# Reading a nanobody interface on a B3/B4 domain

A tyrosine, set in a loop between a leucine and a glutamine, stands out on the surface studied here. The target is a B3/B4 tRNA-binding domain-containing protein from Lactobacillales, and the binder is a nanobody. All structures are modeled, so read every binding effect as a prediction, not a measurement.

Target: MTITKQANLEQAQLVTATFGFTNSKKDTAFWDTTLTPLLNEIEADLTLEQIRELPNITATKKAYKAVGLDAARHRPSSDSLLRRVVKGQGLYQINALVDVNNYLSLKLQLPIGSYDLAKIDGPISYQVAEEGAEYAGIGKGAINISHFPTLVDQQDAFGSPISDSTRAMIAPETTEAMLVVYAFGQSPAQLAAIEQTVKTVLQAAFNPEEITTEIIA

Starting binder: QVQLQESGGGLVQPGGSLRLSCTASESISSAFLMGWYRQISGKERELVARIDYYGTDTDYSDSVKGRFTITRDNTKNTVYLQMNSLKRGDTAVYYCNALIYDRGTLTFIWGQGTQVTVSS

Backbone model:
């Protein structure tokens, strides 16, 4: 699977991981030893005002503005997750993969999407969606993705750092996934650290036979 | 937007049974929790039964445990409530609910309700 980034996304980078796994309803050990401690740390140590100043949140918002997104309408998903945790609202327990995805997004403070690899067809382009573009949102019908940085396969757009599409959505029967860290303004050393963090967490959570990672800079 | 359509309500004698159905307008694979609530006249809406995406984690209010069974068929986009040994106190409007998650945002979706009346 080849991922090509279009030139108009100069500051946008990806760290991707593909892996096989068995999804489960809940990984209690992951929650108890890994996720809940991070949630408690965030709630204790961050304020809503401080979230606004986090380097990765700032870099993400700057990148959205550069492609013409209205920051007031399109809050990064990482920002939204952090704000929920800081307000003491916690995270909903969804399934093992989504819970790991949310952990990584909180830990890295970057938007992260996970996609059913069996639902992705052919080469992937990372590109800015045109004015008027839409895809099916989860529970929302068609949503306007104009100017979104988007992942597009041979069929259509399936992912973005802002909101998930139903097209390649993780389901209980999903056995192979692509996890995508949507990175912005990161140095090569920062991207390598992100890649290593993703590998370590996925290995511990799912013990896959193989994790294939890629940095698209 | 996802819409929920309840059916199966009606009039039944004490000790009788009813099966409620709730069908979603699109795939319920995005709904990590689905459930039934009821509103007894003059009271606030209360949880009756709740079921996770996998159909393995269920939660029942104490007043219905052992009498009601919730099941979920994701291939038909439908959740069911089998109500056995019905009592007059089960008379209420029953509402279907779906909880949908998208990257930290939870959306609550409600059906319009279906009346269940237990009367001789």

Numbering runs sequentially along each chain, with no antibody scheme. Each step mutates the working design, the best binder so far, and is compared with it. Residues belong to the binder unless marked as the target's.

## The CDR loops

Problem 1. The starting binder has no reliable pose, so F32 in CDR1 and L106 in CDR3 have no assignable contacts. Were it to carry F32Y/L106V, how would it fare?

Solution. Likely better, and the pair becomes the working design. V106 rests against target Y92, while Y32 makes no lasting contact. The smaller valine may fit well beside that ring, but neither mutation is tested alone.

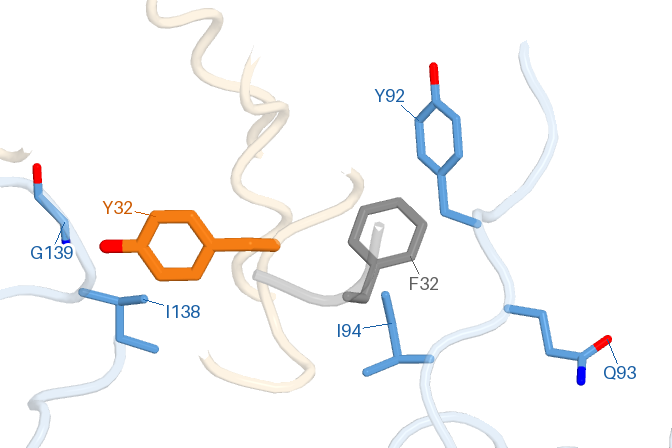
F32Y near target Y92, I94 and I138, with the old side chain gray, the new one orange and target residues blue. Here and below, any dashes link polar atoms that lie close in one sampled model; only those that persist from model to model count as bonds in the text.

Problem 2. D102 in CDR3 lies against target S163 and D164, hydrogen-bonding to the latter's backbone despite their like charges. Is the binder improved by D102L?

Solution. It appears not; predicted binding worsens sharply, and D102 stays. The model no longer settles on a pose. Leucine's side chain cannot hydrogen-bond, which probably costs more than relieving the repulsion gains.

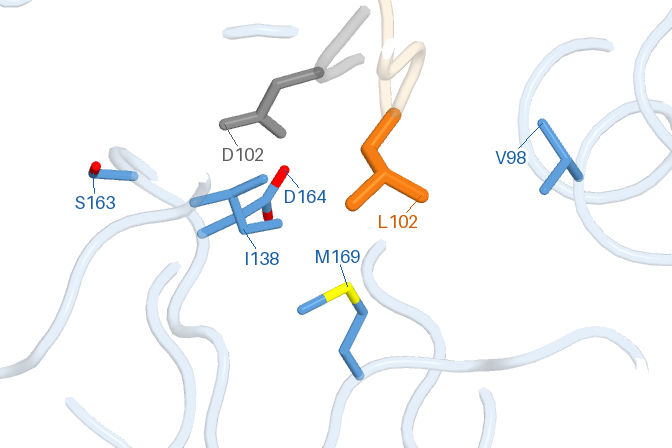
D102L near target S163 and D164.

Problem 3. D57 in CDR2 has no stable contact, and I100 in CDR3 leans on target I138 and G139. What is the predicted effect of D57S/I100F?

Solution. Positive, so both are kept. S57 makes no stable contact either, while F100 covers the same target residues as isoleucine did. Elsewhere, Q1 gains a backbone hydrogen bond with target K140. A broad ring may suit this nonpolar patch, though the credit cannot be divided.

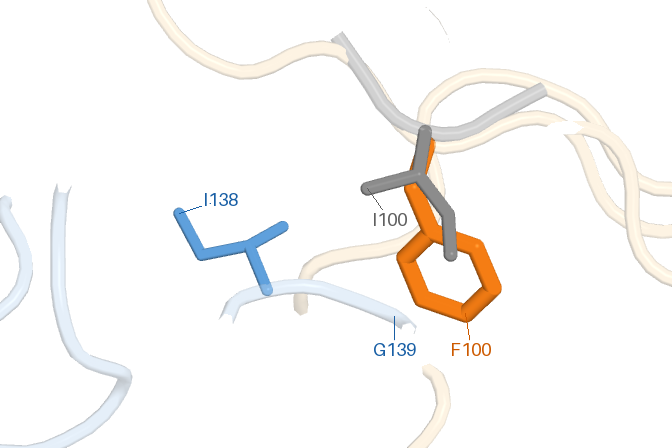
I100F beside target I138 and G139.

Problem 4. R103 in CDR3 forms a salt bridge with target D164 and hydrogen bonds to target S77, Y115 and the backbones of I112 and S160. Would you expect R103Q to loosen the binder's hold?

Solution. No, the modeled hold tightens, and Q103 is adopted. The pose shifts, and glutamine hydrogen-bonds to target S77, D164 and the S160 backbone. A shorter, neutral side chain that both donates and accepts hydrogen bonds seems to fit better, even without the salt bridge.

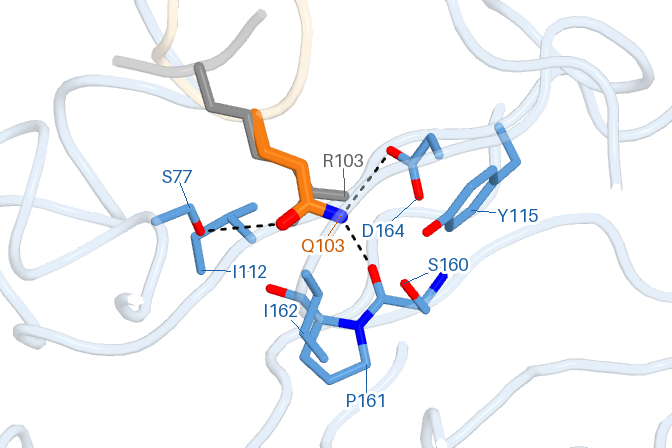
R103Q among target S77, I112, Y115, S160 and D164.

## CDR1 and CDR3

Problem 5. A31 in CDR1 has no consistent contact with the target. If A31G were made, would you call the result a stronger or weaker binder?

Solution. Stronger, by prediction, and G31 is carried forward. Glycine only grazes target I94, N95 and V98, but the pose moves again: the S30 backbone bonds to target N95, and Y32 reaches target I138. Losing the methyl group may give the loop room or flexibility to settle.

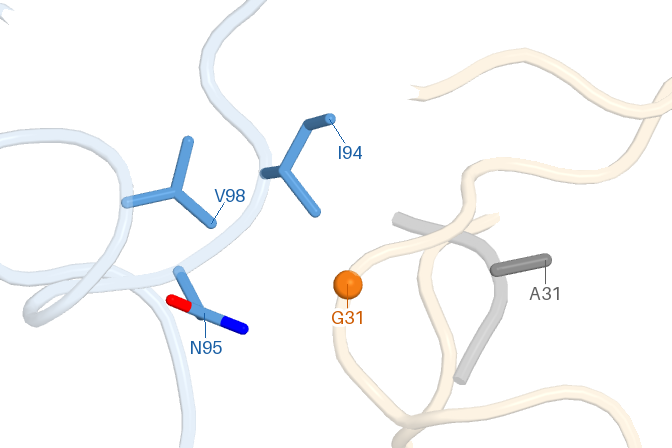
A31G near target I94, N95 and V98, with the old binder laid onto the new pose.

Problem 6. S30 bonds through its backbone to target N95 and touches target P172. D102 now has a salt bridge to target K140 and a hydrogen bond to target S163. How would a binder carrying S30L/D102L fare?

Solution. Likely far worse, with no dependable pose, so both are dropped. D102L is the prime suspect, since it had this effect alone and removes the carboxylate that pairs with the lysine.

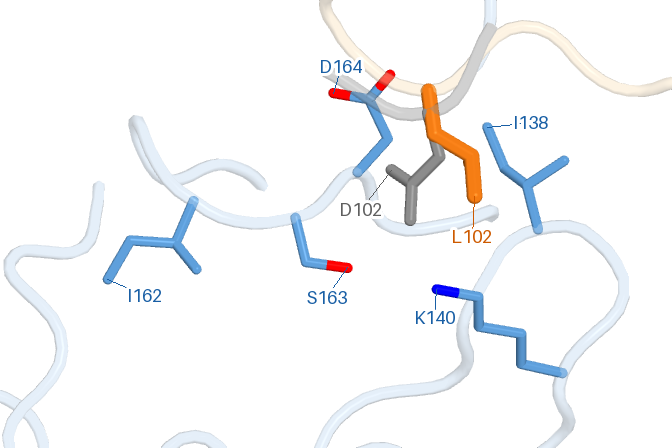
D102L near target K140, S163 and D164.

Problem 7. I109 in CDR3 just brushes target G139. Does I109H improve the binder?

Solution. It appears not; predicted binding falls steeply, and I109 remains. Histidine brushes the same glycine, while Y101 loses target L81 and D102 stops packing against target K140. The local contact does not explain the drop; perhaps isoleucine supports the shape of CDR3.

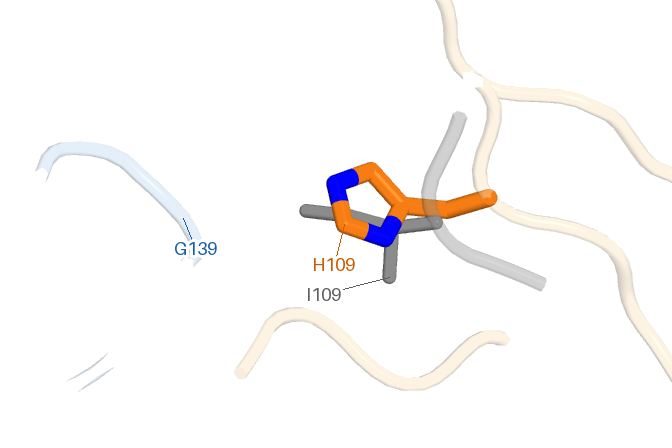
I109H near target G139.

Problem 8. L99 in CDR3 sits against target Y92. What does L99I do to predicted binding?

Solution. Nothing: the effect is neutral, and L99 is retained. Isoleucine meets the same ring, suggesting that either aliphatic shape serves.

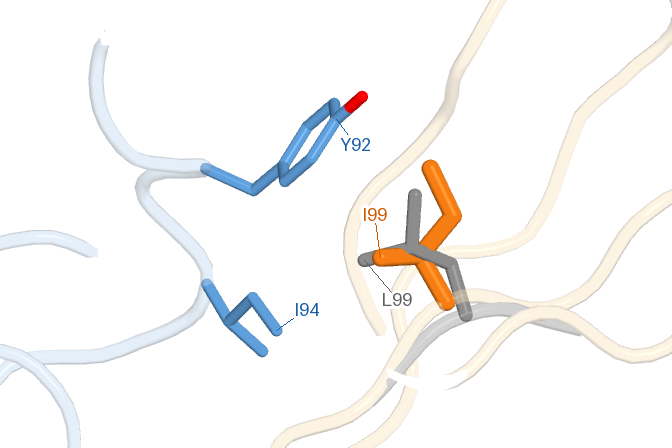
L99I near target Y92 and I94.

Problem 9. S30 still contacts target N95 and P172. Would you expect S30Y to loosen the hold?

Solution. No, the predicted hold is about the same, and S30 stays. Tyrosine spreads across target N95 and I170 to P172, hydrogen-bonding to target N23 and the S24 backbone. The backbone bond to target N95 disappears, so gains and losses may cancel.

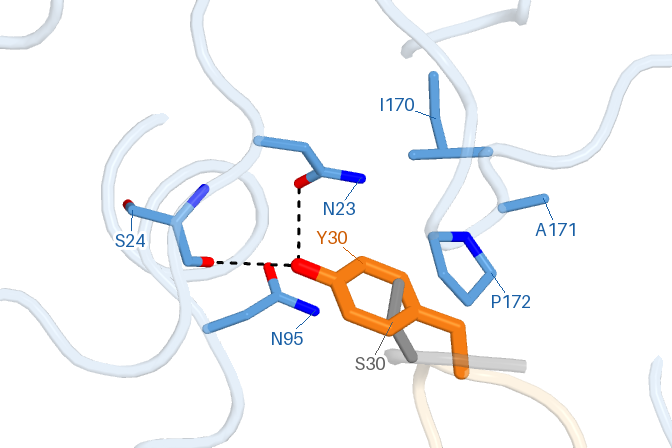
S30Y among target N23, S24, N95 and I170 to P172.

## Around the target's Y92 and I138 loops

Problem 10. L33 in CDR1 touches target I94, and F100 touches target I138. Would L33H/F100L give a stronger or weaker binder?

Solution. Much weaker in the model, so neither is kept. H33 has no lasting contact, L100 meets target G139 instead, and the pose shifts, breaking the bond from S30 to target N95. Either a polar residue at 33 or a missing ring at 100 could undermine the hydrophobic packing.

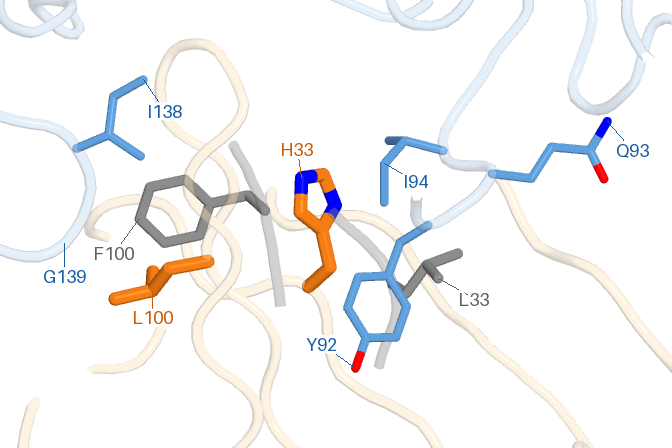
L33H/F100L near target Y92, I94, I138 and G139.

Problem 11. D52 in CDR2 lightly touches target K26 and I94, and F108 in CDR3 lies on target Y92. Were the binder to carry D52N/F108H, how would it fare?

Solution. Likely better, and both join the working design. N52 only skims target I94, and H108 makes no stable contact. Q103 gains hydrogen bonds to target D164 and the I112 backbone, losing its bond to the target S160 backbone. The benefit may be indirect, as the mutated residues' own contacts do not account for it.

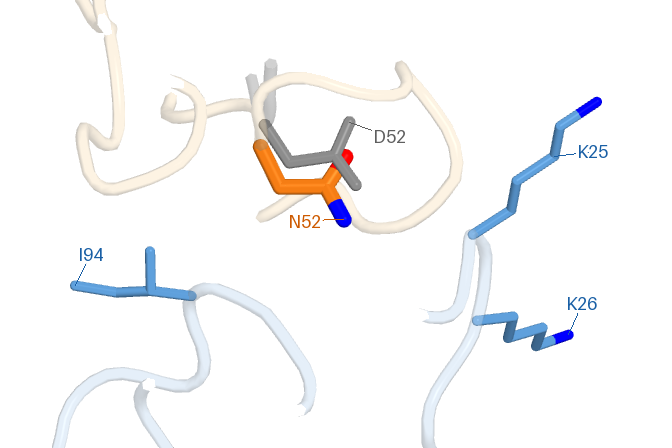
D52N near target K25, K26 and I94.

Problem 12. S30 contacts target N95 and P172, while F100 rests on target I138. Is the binder improved by S30I/F100V?

Solution. It appears not; predicted binding worsens greatly, and the pair is discarded. I30 keeps the backbone bond and adds target I170 and A171. V100 touches target I138 and G139, but neighboring Y101 loses target L81 and L91. Since position 30 tolerates tyrosine, suspicion falls on losing the F100 ring, though that is not isolated.

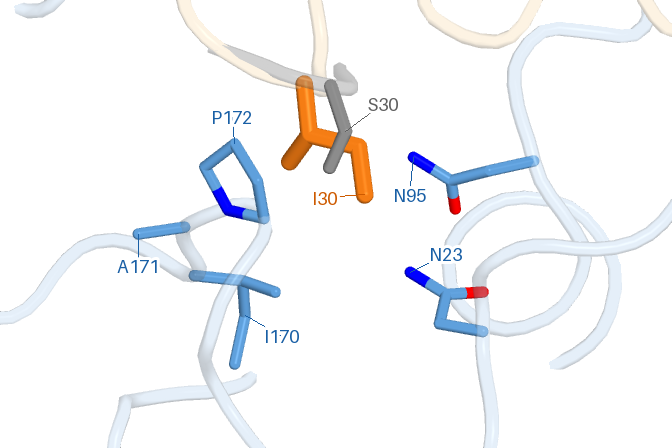
S30I near target N95 and I170 to P172.

## Around the target's D164 and Y92

Problem 13. S57 grazes target Q93. Q103 hydrogen-bonds to target S77, D164 and the I112 backbone, and packs along target P161 to D164. What is the predicted effect of S57D/Q103K?

Solution. Negative, so the working design stands. D57 touches target K26. K103 forms a salt bridge with target D164 and bonds to target Y115 and the S160 backbone, but gives up target S77 and I112. As with arginine, charge may be a poor substitute for glutamine's fit, although D57 could also contribute.

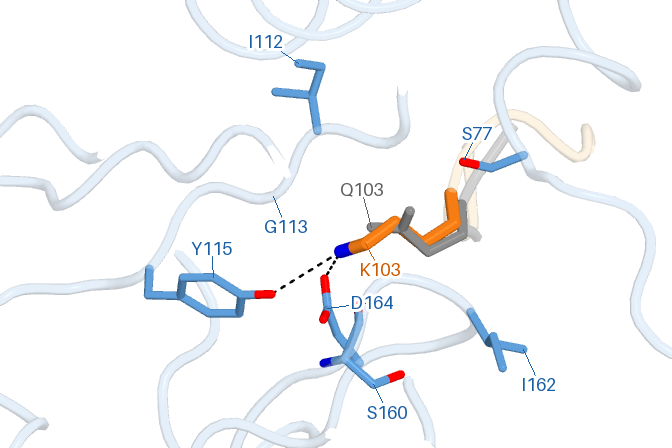
Q103K among target S77, I112, Y115, S160 and D164.

Problem 14. L33 packs against target Y92 and I94, and R50 in CDR2 against target Y92. Would you expect L33I/R50Y to loosen the hold?

Solution. Yes, the modeled hold loosens, and both are rejected. The new residues touch the same partners as the old, so the contacts leave the loss unexplained.

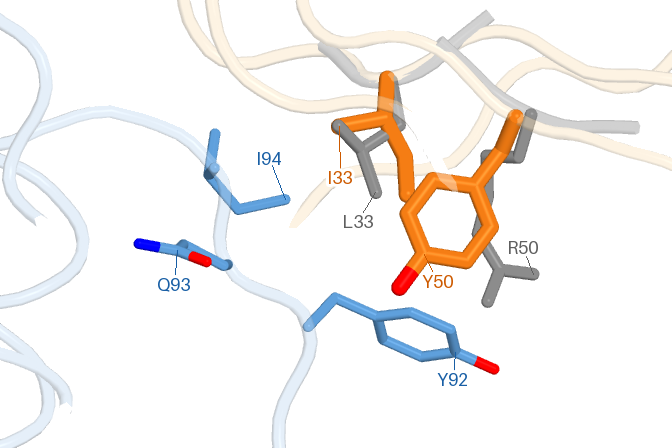
L33I/R50Y near target Y92, Q93 and I94.

Problem 15. G31 lies lightly against target I94 and N95, and Q103 bonds to target S77, I112 and D164. With G31F/Q103Y, would you call the binder stronger or weaker?

Solution. Far weaker, as computed, and neither is adopted. F31 reaches target V98, M169 and I170. Y103 bonds to target D164 and the S160 backbone, but no longer to target S77 or I112. Y32 and D102 lose contacts too, suggesting that one or both rings crowd the interface.

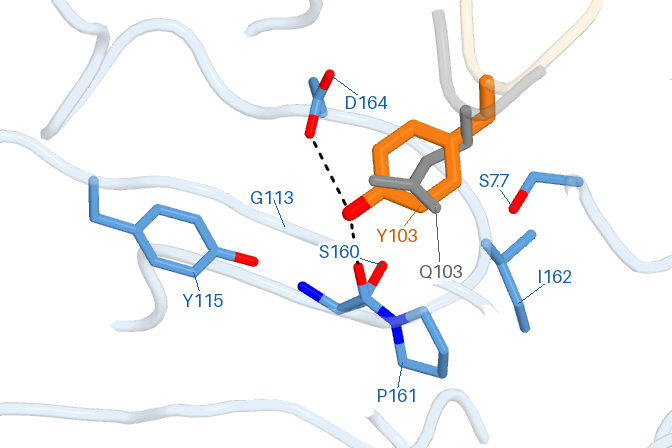
Q103Y among target S77, S160, P161, I162 and D164.

Problem 16. S57 skims target Q93. Y101 in CDR3 nestles among target L81, L91, Y92 and I94, hydrogen-bonding to the target Y92 backbone. How would a binder with S57V/Y101T fare?

Solution. Likely worse, so both are set aside. V57 has no steady partner, and T101 touches only target I94 and V98. Threonine is probably too short to fill the hollow and reach that backbone, though S57V may share the blame.

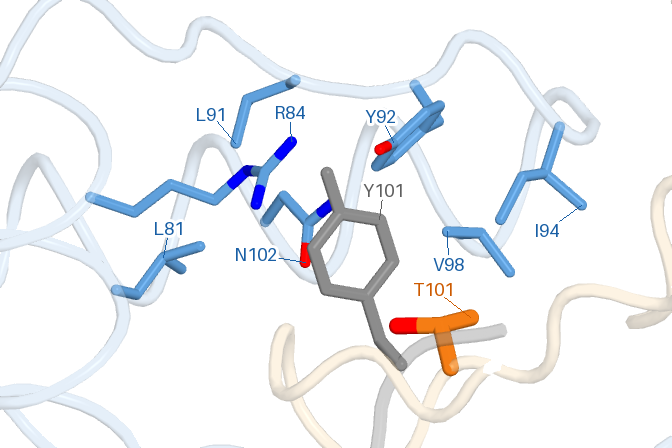
Y101T among target L81, L91, Y92, I94 and V98.

## The whole interface

The best design comes from step 11 and carries A31G/F32Y/D52N/D57S/I100F/R103Q/L106V/F108H. It is predicted to bind far better than the start, with a confidently modeled interface.

Final binder: QVQLQESGGGLVQPGGSLRLSCTASESISSGYLMGWYRQISGKERELVARINYYGTSTDYSDSVKGRFTITRDNTKNTVYLQMNSLKRGDTAVYYCNALFYDQGTVTHIWGQGTQVTVSS

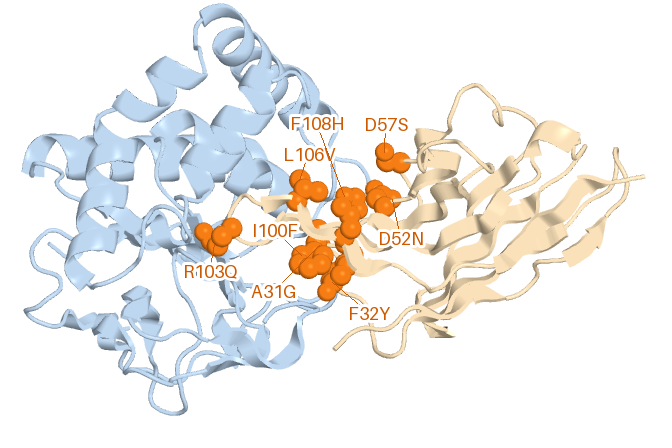
The final complex, with the target pale blue, the binder pale orange and side chains that differ from the start as orange spheres.

The predictions favor a binder that surrounds target Y92, here with L33, R50, L99, Y101 and V106. Position 101 seems to need a large aromatic residue able to hydrogen-bond, whereas 99 accepts leucine or isoleucine. Phenylalanine at 100 appears best suited to target I138, though it is only ever changed alongside another residue.

Along target S163 and D164, the models prefer polar side chains: aspartate at 102, which also pairs with target K140, and neutral glutamine at 103, which also reaches target S77. They favor glycine at 31 and isoleucine at 109, while position 30 tolerates serine or tyrosine.

The clearest things to avoid are leucine at 102 and histidine at 109. A positive charge at 103 is also disfavored and, on evidence from paired mutations, so are rings at 31 or 103 and smaller residues at 100 or 101. On this target, extra contacts alone do not promise better predicted binding.